Designing a minibinder against a DUF6378 domain protein

The target is a DUF6378 domain-containing protein from Coriobacteriia, and the sequence used here may be just one domain of it.

Target sequence: MSEDDKTEQTPFVEELLKALPKKASYAMTEETERSRLLDDARKVVCCDREIKYGFVEDNFWDIARMWGVYLGVDLERRDVANMMILLKVARNNHAHPDDPGHRDNWVDIAGYAACGAEVDV

The starting design is a 68-residue minibinder: MTLEELAAIMRRRRREADEIYEDILRRRAERSGDPDPDRPYDLYDEMREVLDVISDIFIRRVERELKN

Predicted complex (target, then binder):
Amino acid sequence: MSEDDKTEQTPFVEELLKALPKKASYAMTEETERSRLLDDARKVVCCDREIKYGFVEDNFWDIARMWGVYLGVDLERRDVANMMILLKVARNNHAHPDDPGHRDNWVDIAGYAACGAEVDV
Amino acid sequence: MTLEELAAIMRRRRREADEIYEDILRRRAERSGDPDPDRPYDLYDEMREVLDVISDIFIRRVERELKN
């Protein structure tokens, strides 16, 4: 059997293991971009908006009424959240990753998902 | 239905949506006691801008077709 028929090589497995992220079981408080982004989304939806703009439920009803009149359909509050998530996805598909607003779109997607879960009852 | 009739319907719906938006702004001012001109860009601003963009695209397309 030649070397070409071998499917297991230590250098390949070692290289693959280097590419895998470390298990979270050793870093329960490890700070990651996932963690920082969720923290930023929490700040936006919990700290800044409720103080100045009232509750998410009322805001989403207002927007659902405004959009629903123009579109000629009955919109629900979850539709508002889902539509904004899709808008942010579309913006990110056309944005360069280095653009400052690109990360903000990801933060906003997480924030709208949390708002959507709250109003989807 | 003609394009002219559709355009009239969509212009009417935009006016009705604008009236709802103005009512939203009035109720927000009443709840906060003051408009806050320094407030961060928020959900209402985004949703209004999305409505503006979509209605402008629609109206421009209808007007272009009516000229042909």

The site is mostly helical. It includes the target's nonpolar and aromatic Ile63, Met66, Trp67, Val69, Tyr70, Met84 and Leu87, along with charged residues such as Asp62, Arg65, Lys88 and Arg91. The binder meets it with two helices. All structures and outcomes here are computational predictions, judged at the interface and not measured. Each trial mutates the current lead, initially the starting design, and is compared with it.

1. What does Met47Leu do in the binder's second helix? Result: the modelled interface deteriorates. Met47 rests against the target's Ile63, Trp67 and Met84, whereas the leucine variant cannot be placed on the target with confidence. Leucine is also nonpolar, but it is shorter and branched, so this spot may need methionine's reach and flexibility. Met47 stays.

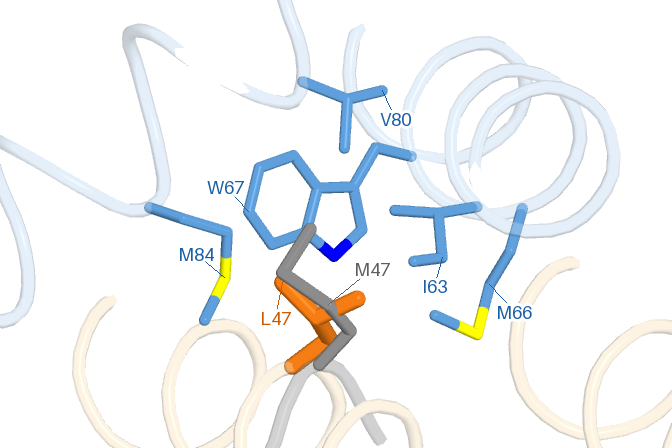
Met47Leu beside the target's Ile63, Met66, Trp67 and Met84; in the close-ups, the old side chain is gray, the new one orange and the target's residues blue. Each close-up shows one of several predicted models, with close polar atoms joined by dashes; some don't hold up in repeat predictions, and the text doesn't count them.

2. How does Ala17Trp in the first helix fare? Result: it makes the modelled interface worse. The binder's small Ala17 lies against the target's Met66, and with tryptophan the prediction finds no reliable arrangement. There is probably too little room for a large ring system here, and alanine is retained.

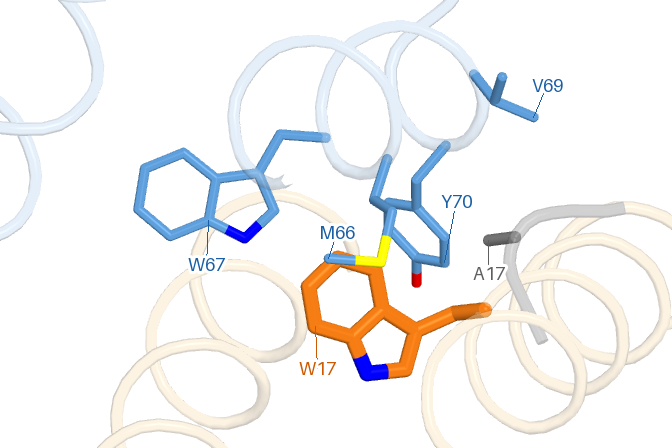
Ala17Trp with the target's Met66, Trp67, Val69 and Tyr70.

3. What follows from Arg13Ser/Arg27Gln/Glu46Asp? Result: the modelled interface deteriorates, and the set is dropped. In the current lead, Arg13 leans on the target's Tyr70, and Arg27 forms a salt bridge with its Asp62. Glu46 touches the target's Met84 and pairs with its Lys88 and Arg91. The variant's position is uncertain. Shortening residue 13 or removing the charge at 27 could be costly, but no single mutation can be blamed.

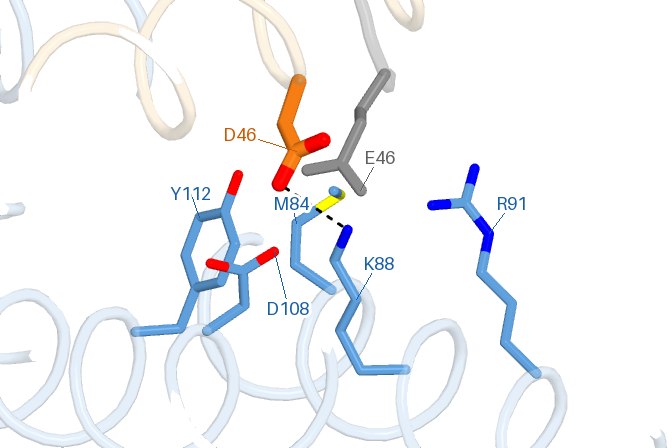
Glu46Asp with the target's Met84, Lys88, Arg91, Asp108 and Tyr112.

4. What about Arg13Tyr by itself? Result: the modelled interface is poorer. Arginine lies along the target's Tyr70, but the tyrosine variant has no dependable placement. Although aromatic rings can pack together, a rigid ring may be unable to follow the path of arginine's long, flexible chain. Arg13 remains.

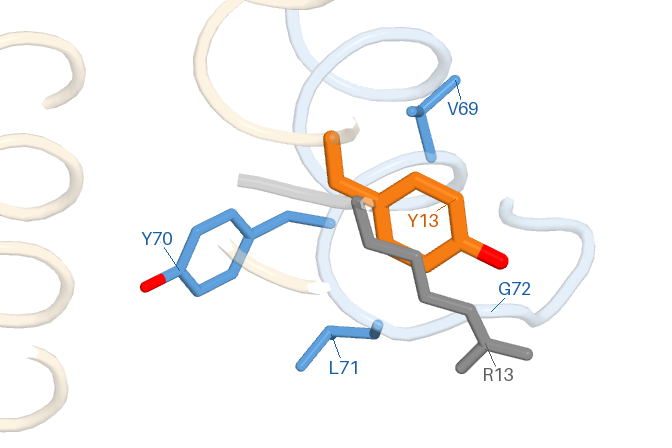
Arg13Tyr near the target's Val69, Tyr70, Leu71 and Gly72.

5. How does the design respond to Arg13Lys/Ile24Asp/Arg27Glu? Result: its modelled interface deteriorates. The current lead has Arg13 against the target's Tyr70, while Ile24 and Arg27 both meet the target's Asp62. How the variant sits is unresolved. Acids at 24 and 27 would plausibly repel Asp62, though their effects cannot be separated from each other or from the lysine's. None is kept.

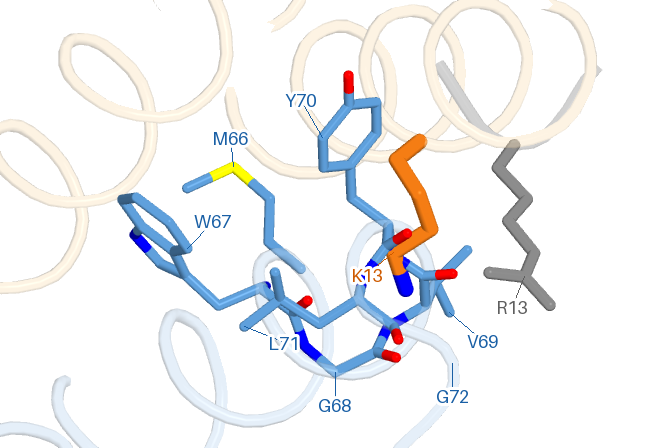
Arg13Lys, with the variant superimposed on the earlier design's pose, near the target's Val69, Tyr70 and Leu71.

6. What does Ile54Met do in the second helix? Result: the modelled interface improves. The binder's Ile54 only grazes the target's Tyr70, whereas methionine settles against both Tyr70 and Leu71. The longer, unbranched side chain appears to reach nonpolar surface that isoleucine leaves unused. This variant becomes the current lead.

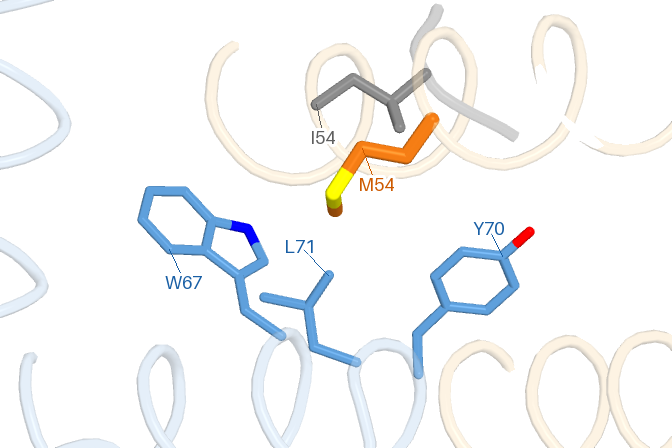
Ile54Met with the target's Trp67, Tyr70 and Leu71.

7. What happens with Ile24Met in the first helix? Result: a better modelled interface, so Met24 is carried forward. Both side chains touch the target's Asp62. Elsewhere, the binder's Arg31 gains contact with the target's Phe55, and the binder's Tyr44 no longer rests on the target's Asn59. Methionine may let the helix seat a little differently, but its own contacts do not explain the gain.

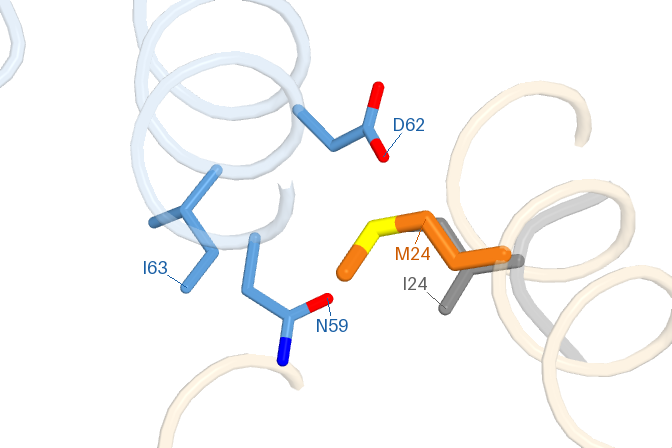
Ile24Met with the target's Asn59, Asp62 and Ile63.

8. What is the effect of Ile20Asp? Result: the modelled interface deteriorates sharply. The binder's Ile20 nestles against the target's Arg65 and Met66, and the aspartate variant yields no trustworthy complex. Aspartate could in principle pair with Arg65, but it removes nonpolar bulk and puts a charge beside Met66 and near the acidic Asp62. Those costs probably dominate, and Ile20 stays.

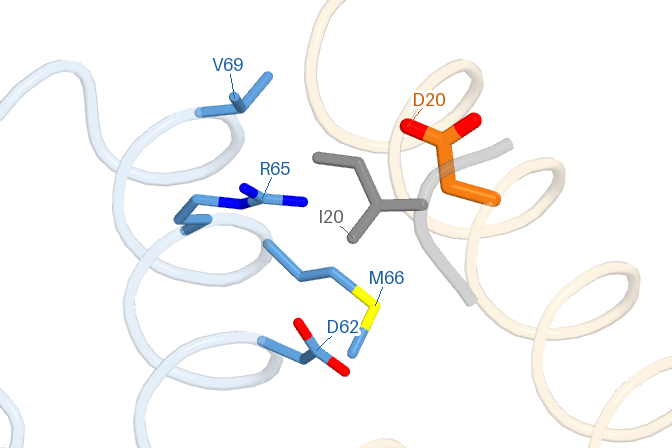
Ile20Asp with the target's Asp62, Arg65, Met66 and Val69.

9. How does Met10Ile, early in the first helix, fare? Result: the modelled interface is much worse. Met10 touches the target's Tyr70, while the isoleucine variant cannot be positioned reliably. Isoleucine branches right next to the backbone, which may crowd this spot or suit the helix less well. The contacts alone do not account for so large a drop. Methionine is retained.

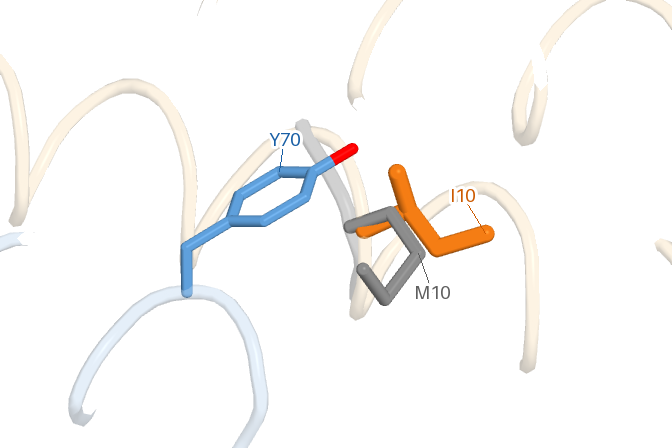
Met10Ile beside the target's Tyr70.

10. What comes of Arg28His/Tyr41Met/Glu46Asp? Result: the modelled interface improves, and all three mutations enter the current lead. Arg28 only brushes the target's Glu50 and Ile51, whereas His28 rests on the target's Lys52 and hydrogen-bonds to its backbone. Loop residue 41 has no consistent target contact before or after. Asp46 keeps glutamate's contact with the target's Met84 and its salt bridges to Lys88 and Arg91, and it remains near the like-charged Asp108. It gives up a hydrogen bond to Tyr112 and adds contact with Leu87. The binder's Met47 also trades the target's Met84 and Tyr112 for Met66. The histidine's backbone bond is a plausible contributor, but no mutation is tested alone. Glu46Asp also appears in trial 3, a reminder that a set's outcome says little about any one member.

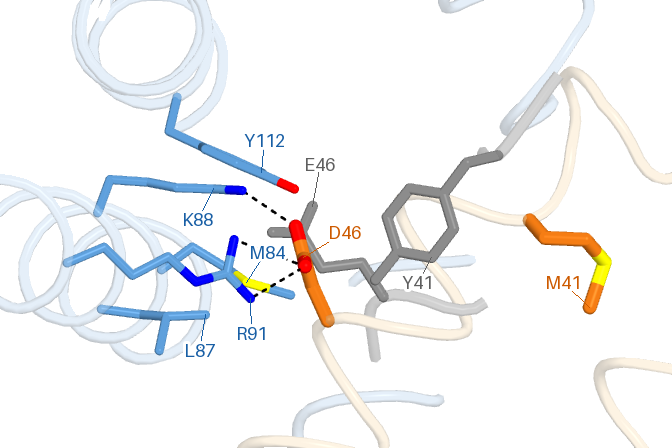
Glu46Asp and Tyr41Met, with the target's Met84, Leu87, Lys88, Arg91 and Tyr112.

11. What does Arg13Gln do? Result: the modelled interface deteriorates. In the current lead, Arg13 lies on the target's Tyr70 and hydrogen-bonds to its backbone. Glutamine does the same and also bonds to the backbone of Val69, while the binder's His28 stops resting on the target's Lys52. An extra hydrogen bond is therefore no guarantee of improvement. Arginine's length or charge may matter, although the local contacts do not show why. Arg13 stays.

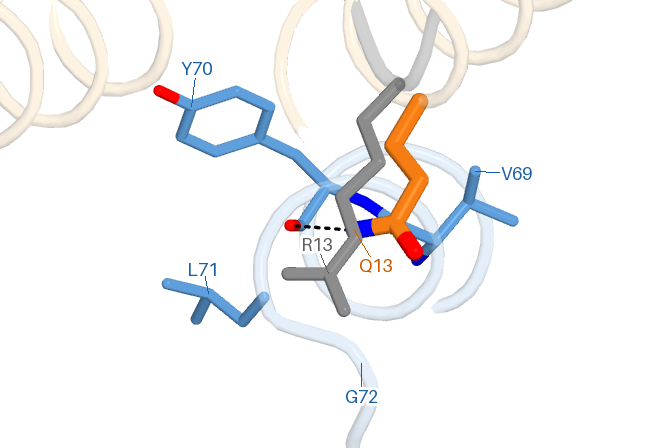
Arg13Gln with the target's Val69, Tyr70, Leu71 and Gly72.

12. What follows from Ser32Phe in the first helix? Result: an improvement in the modelled interface. Serine makes no lasting contact with the target, but phenylalanine lies against its Tyr53. The binder's Ile20 also gains contact with the target's Val69, its Leu43 meets Asn59, and its Pro40 backbone hydrogen-bonds to Lys52. His28 loses its packing against Lys52. Pairing the aromatic rings probably steadies this end of the interface, and Phe32 joins the current lead.

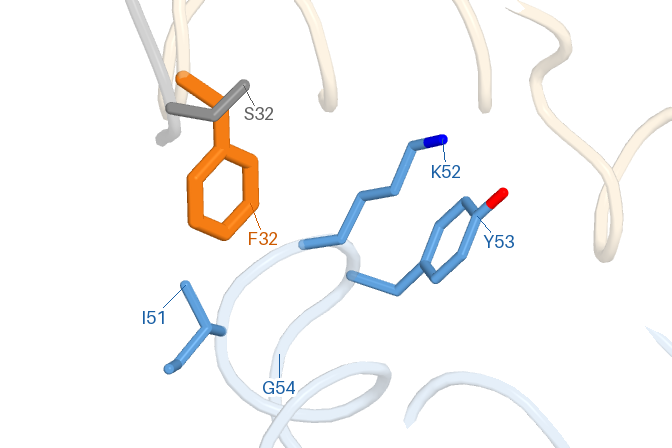
Ser32Phe with the target's Ile51, Lys52, Tyr53 and Gly54.

13. What is the effect of Met10Leu? Result: the modelled interface is essentially unchanged, and the current lead keeps Met10. Methionine rests on the target's Tyr70, which leucine scarcely reaches, so close packing here seems dispensable. Leucine branches farther from the backbone than isoleucine does, suggesting that the drop in trial 9 reflects shape more than a lost contact.

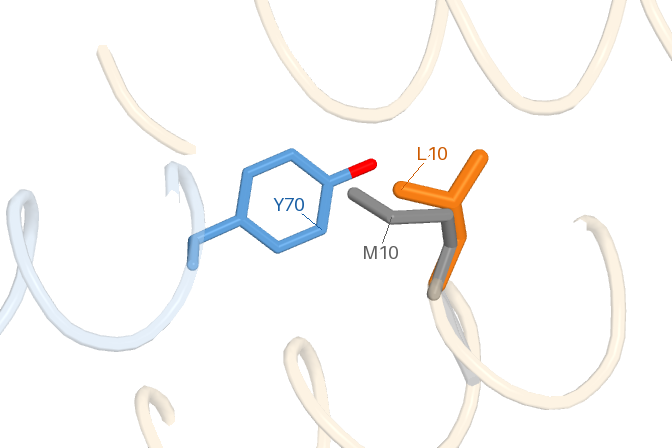
Met10Leu beside the target's Tyr70.

14. How does Phe32Ile fare? Result: it leaves the modelled interface worse. Phenylalanine lies on the target's Tyr53, whereas isoleucine touches Lys52 instead. The binder's Glu49 also loses contact with the target's Leu87. Nonpolar character alone seems insufficient to replace the reach and flat face of the ring, and Phe32 is kept.

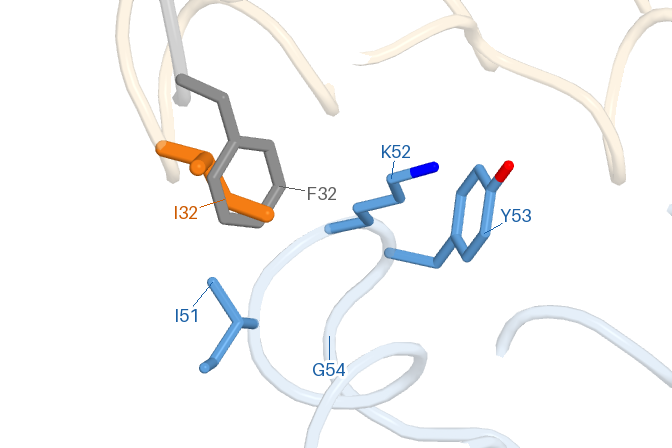
Phe32Ile with the target's Ile51, Lys52, Tyr53 and Gly54.

15. What happens with Ile20Ala? Result: the modelled interface deteriorates. Isoleucine spans the target's Arg65, Met66 and Val69, while alanine makes only glancing contact with Met66. The binder's Ala17 also comes away from Met66, and its Met24 from the target's Asp62. Together with trial 8, this suggests that nonpolar bulk at position 20 helps seat the surrounding helix. Ile20 remains.

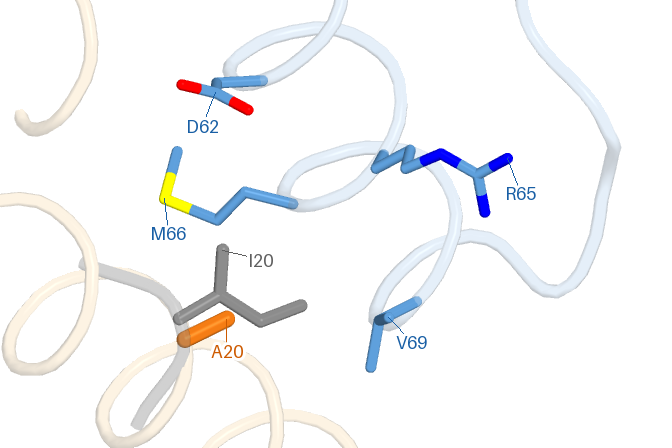
Ile20Ala with the target's Asp62, Arg65, Met66 and Val69.

16. What comes of Arg27Lys/Tyr44Ser/Leu51Asn? Result: a large deterioration of the modelled interface, and the current lead stands. In that design, Arg27 pairs with the target's Asp62, Tyr44 rests on its Tyr53, and Leu51 lies against its Met66 and Tyr70. The variant's placement is left in doubt. Lysine preserves the positive charge, but serine removes a ring and asparagine brings a polar group to a nonpolar patch. The latter two are plausible causes, though neither is isolated.

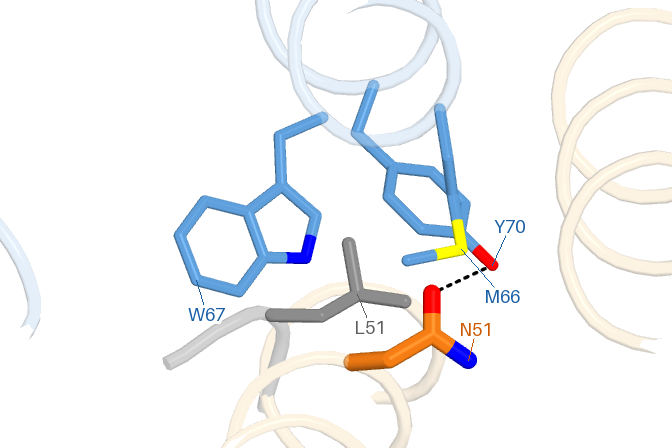
Leu51Asn with the target's Met66, Trp67 and Tyr70.

The best design overall comes from trial 12 and carries Ile24Met/Arg28His/Ser32Phe/Tyr41Met/Glu46Asp/Ile54Met. Its modelled interface is far better than that of the starting design and is predicted with confidence.

Final sequence: MTLEELAAIMRRRRREADEIYEDMLRRHAERFGDPDPDRPMDLYDDMREVLDVMSDIFIRRVERELKN

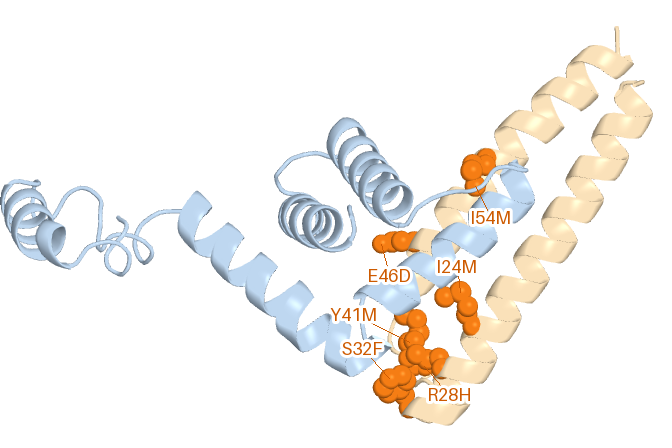
The whole final complex, with the target pale blue, the binder pale orange and the side chains that differ from the start as orange spheres.

Against this target, the predictions favor nonpolar coverage of the patch running from Ile63 to Leu71. The binder supplies it with a small Ala17, a bulky Ile20, flexible methionines at 47 and 54, and the untested or never separately tested Leu43, Val50 and Leu51. Arginine is preferred at binder position 13, beside the target's Tyr70, and methionine at 24, beside its Asp62.

Near the target's Lys52 and Tyr53, the predictions favor an aromatic ring at binder position 32. In the final model, the binder's His28, Met41 and Tyr44 also meet Tyr53, and its backbone at 40, 42 and 43 hydrogen-bonds to this stretch. Complementary charges complete the interface: the binder's Arg27 pairs with Asp62, its Asp46 with Lys88 and Arg91, and its Glu49 with Arg91. Their individual worth is untested.

The predictions disfavor isoleucine at binder positions 10 and 32, tyrosine or glutamine at 13, a large ring at 17, a small or acidic residue at 20, and leucine at 47. Acids facing the target's Asp62 and small polar replacements at binder positions 44 and 51 also look unfavorable, though that evidence comes only from combined mutations.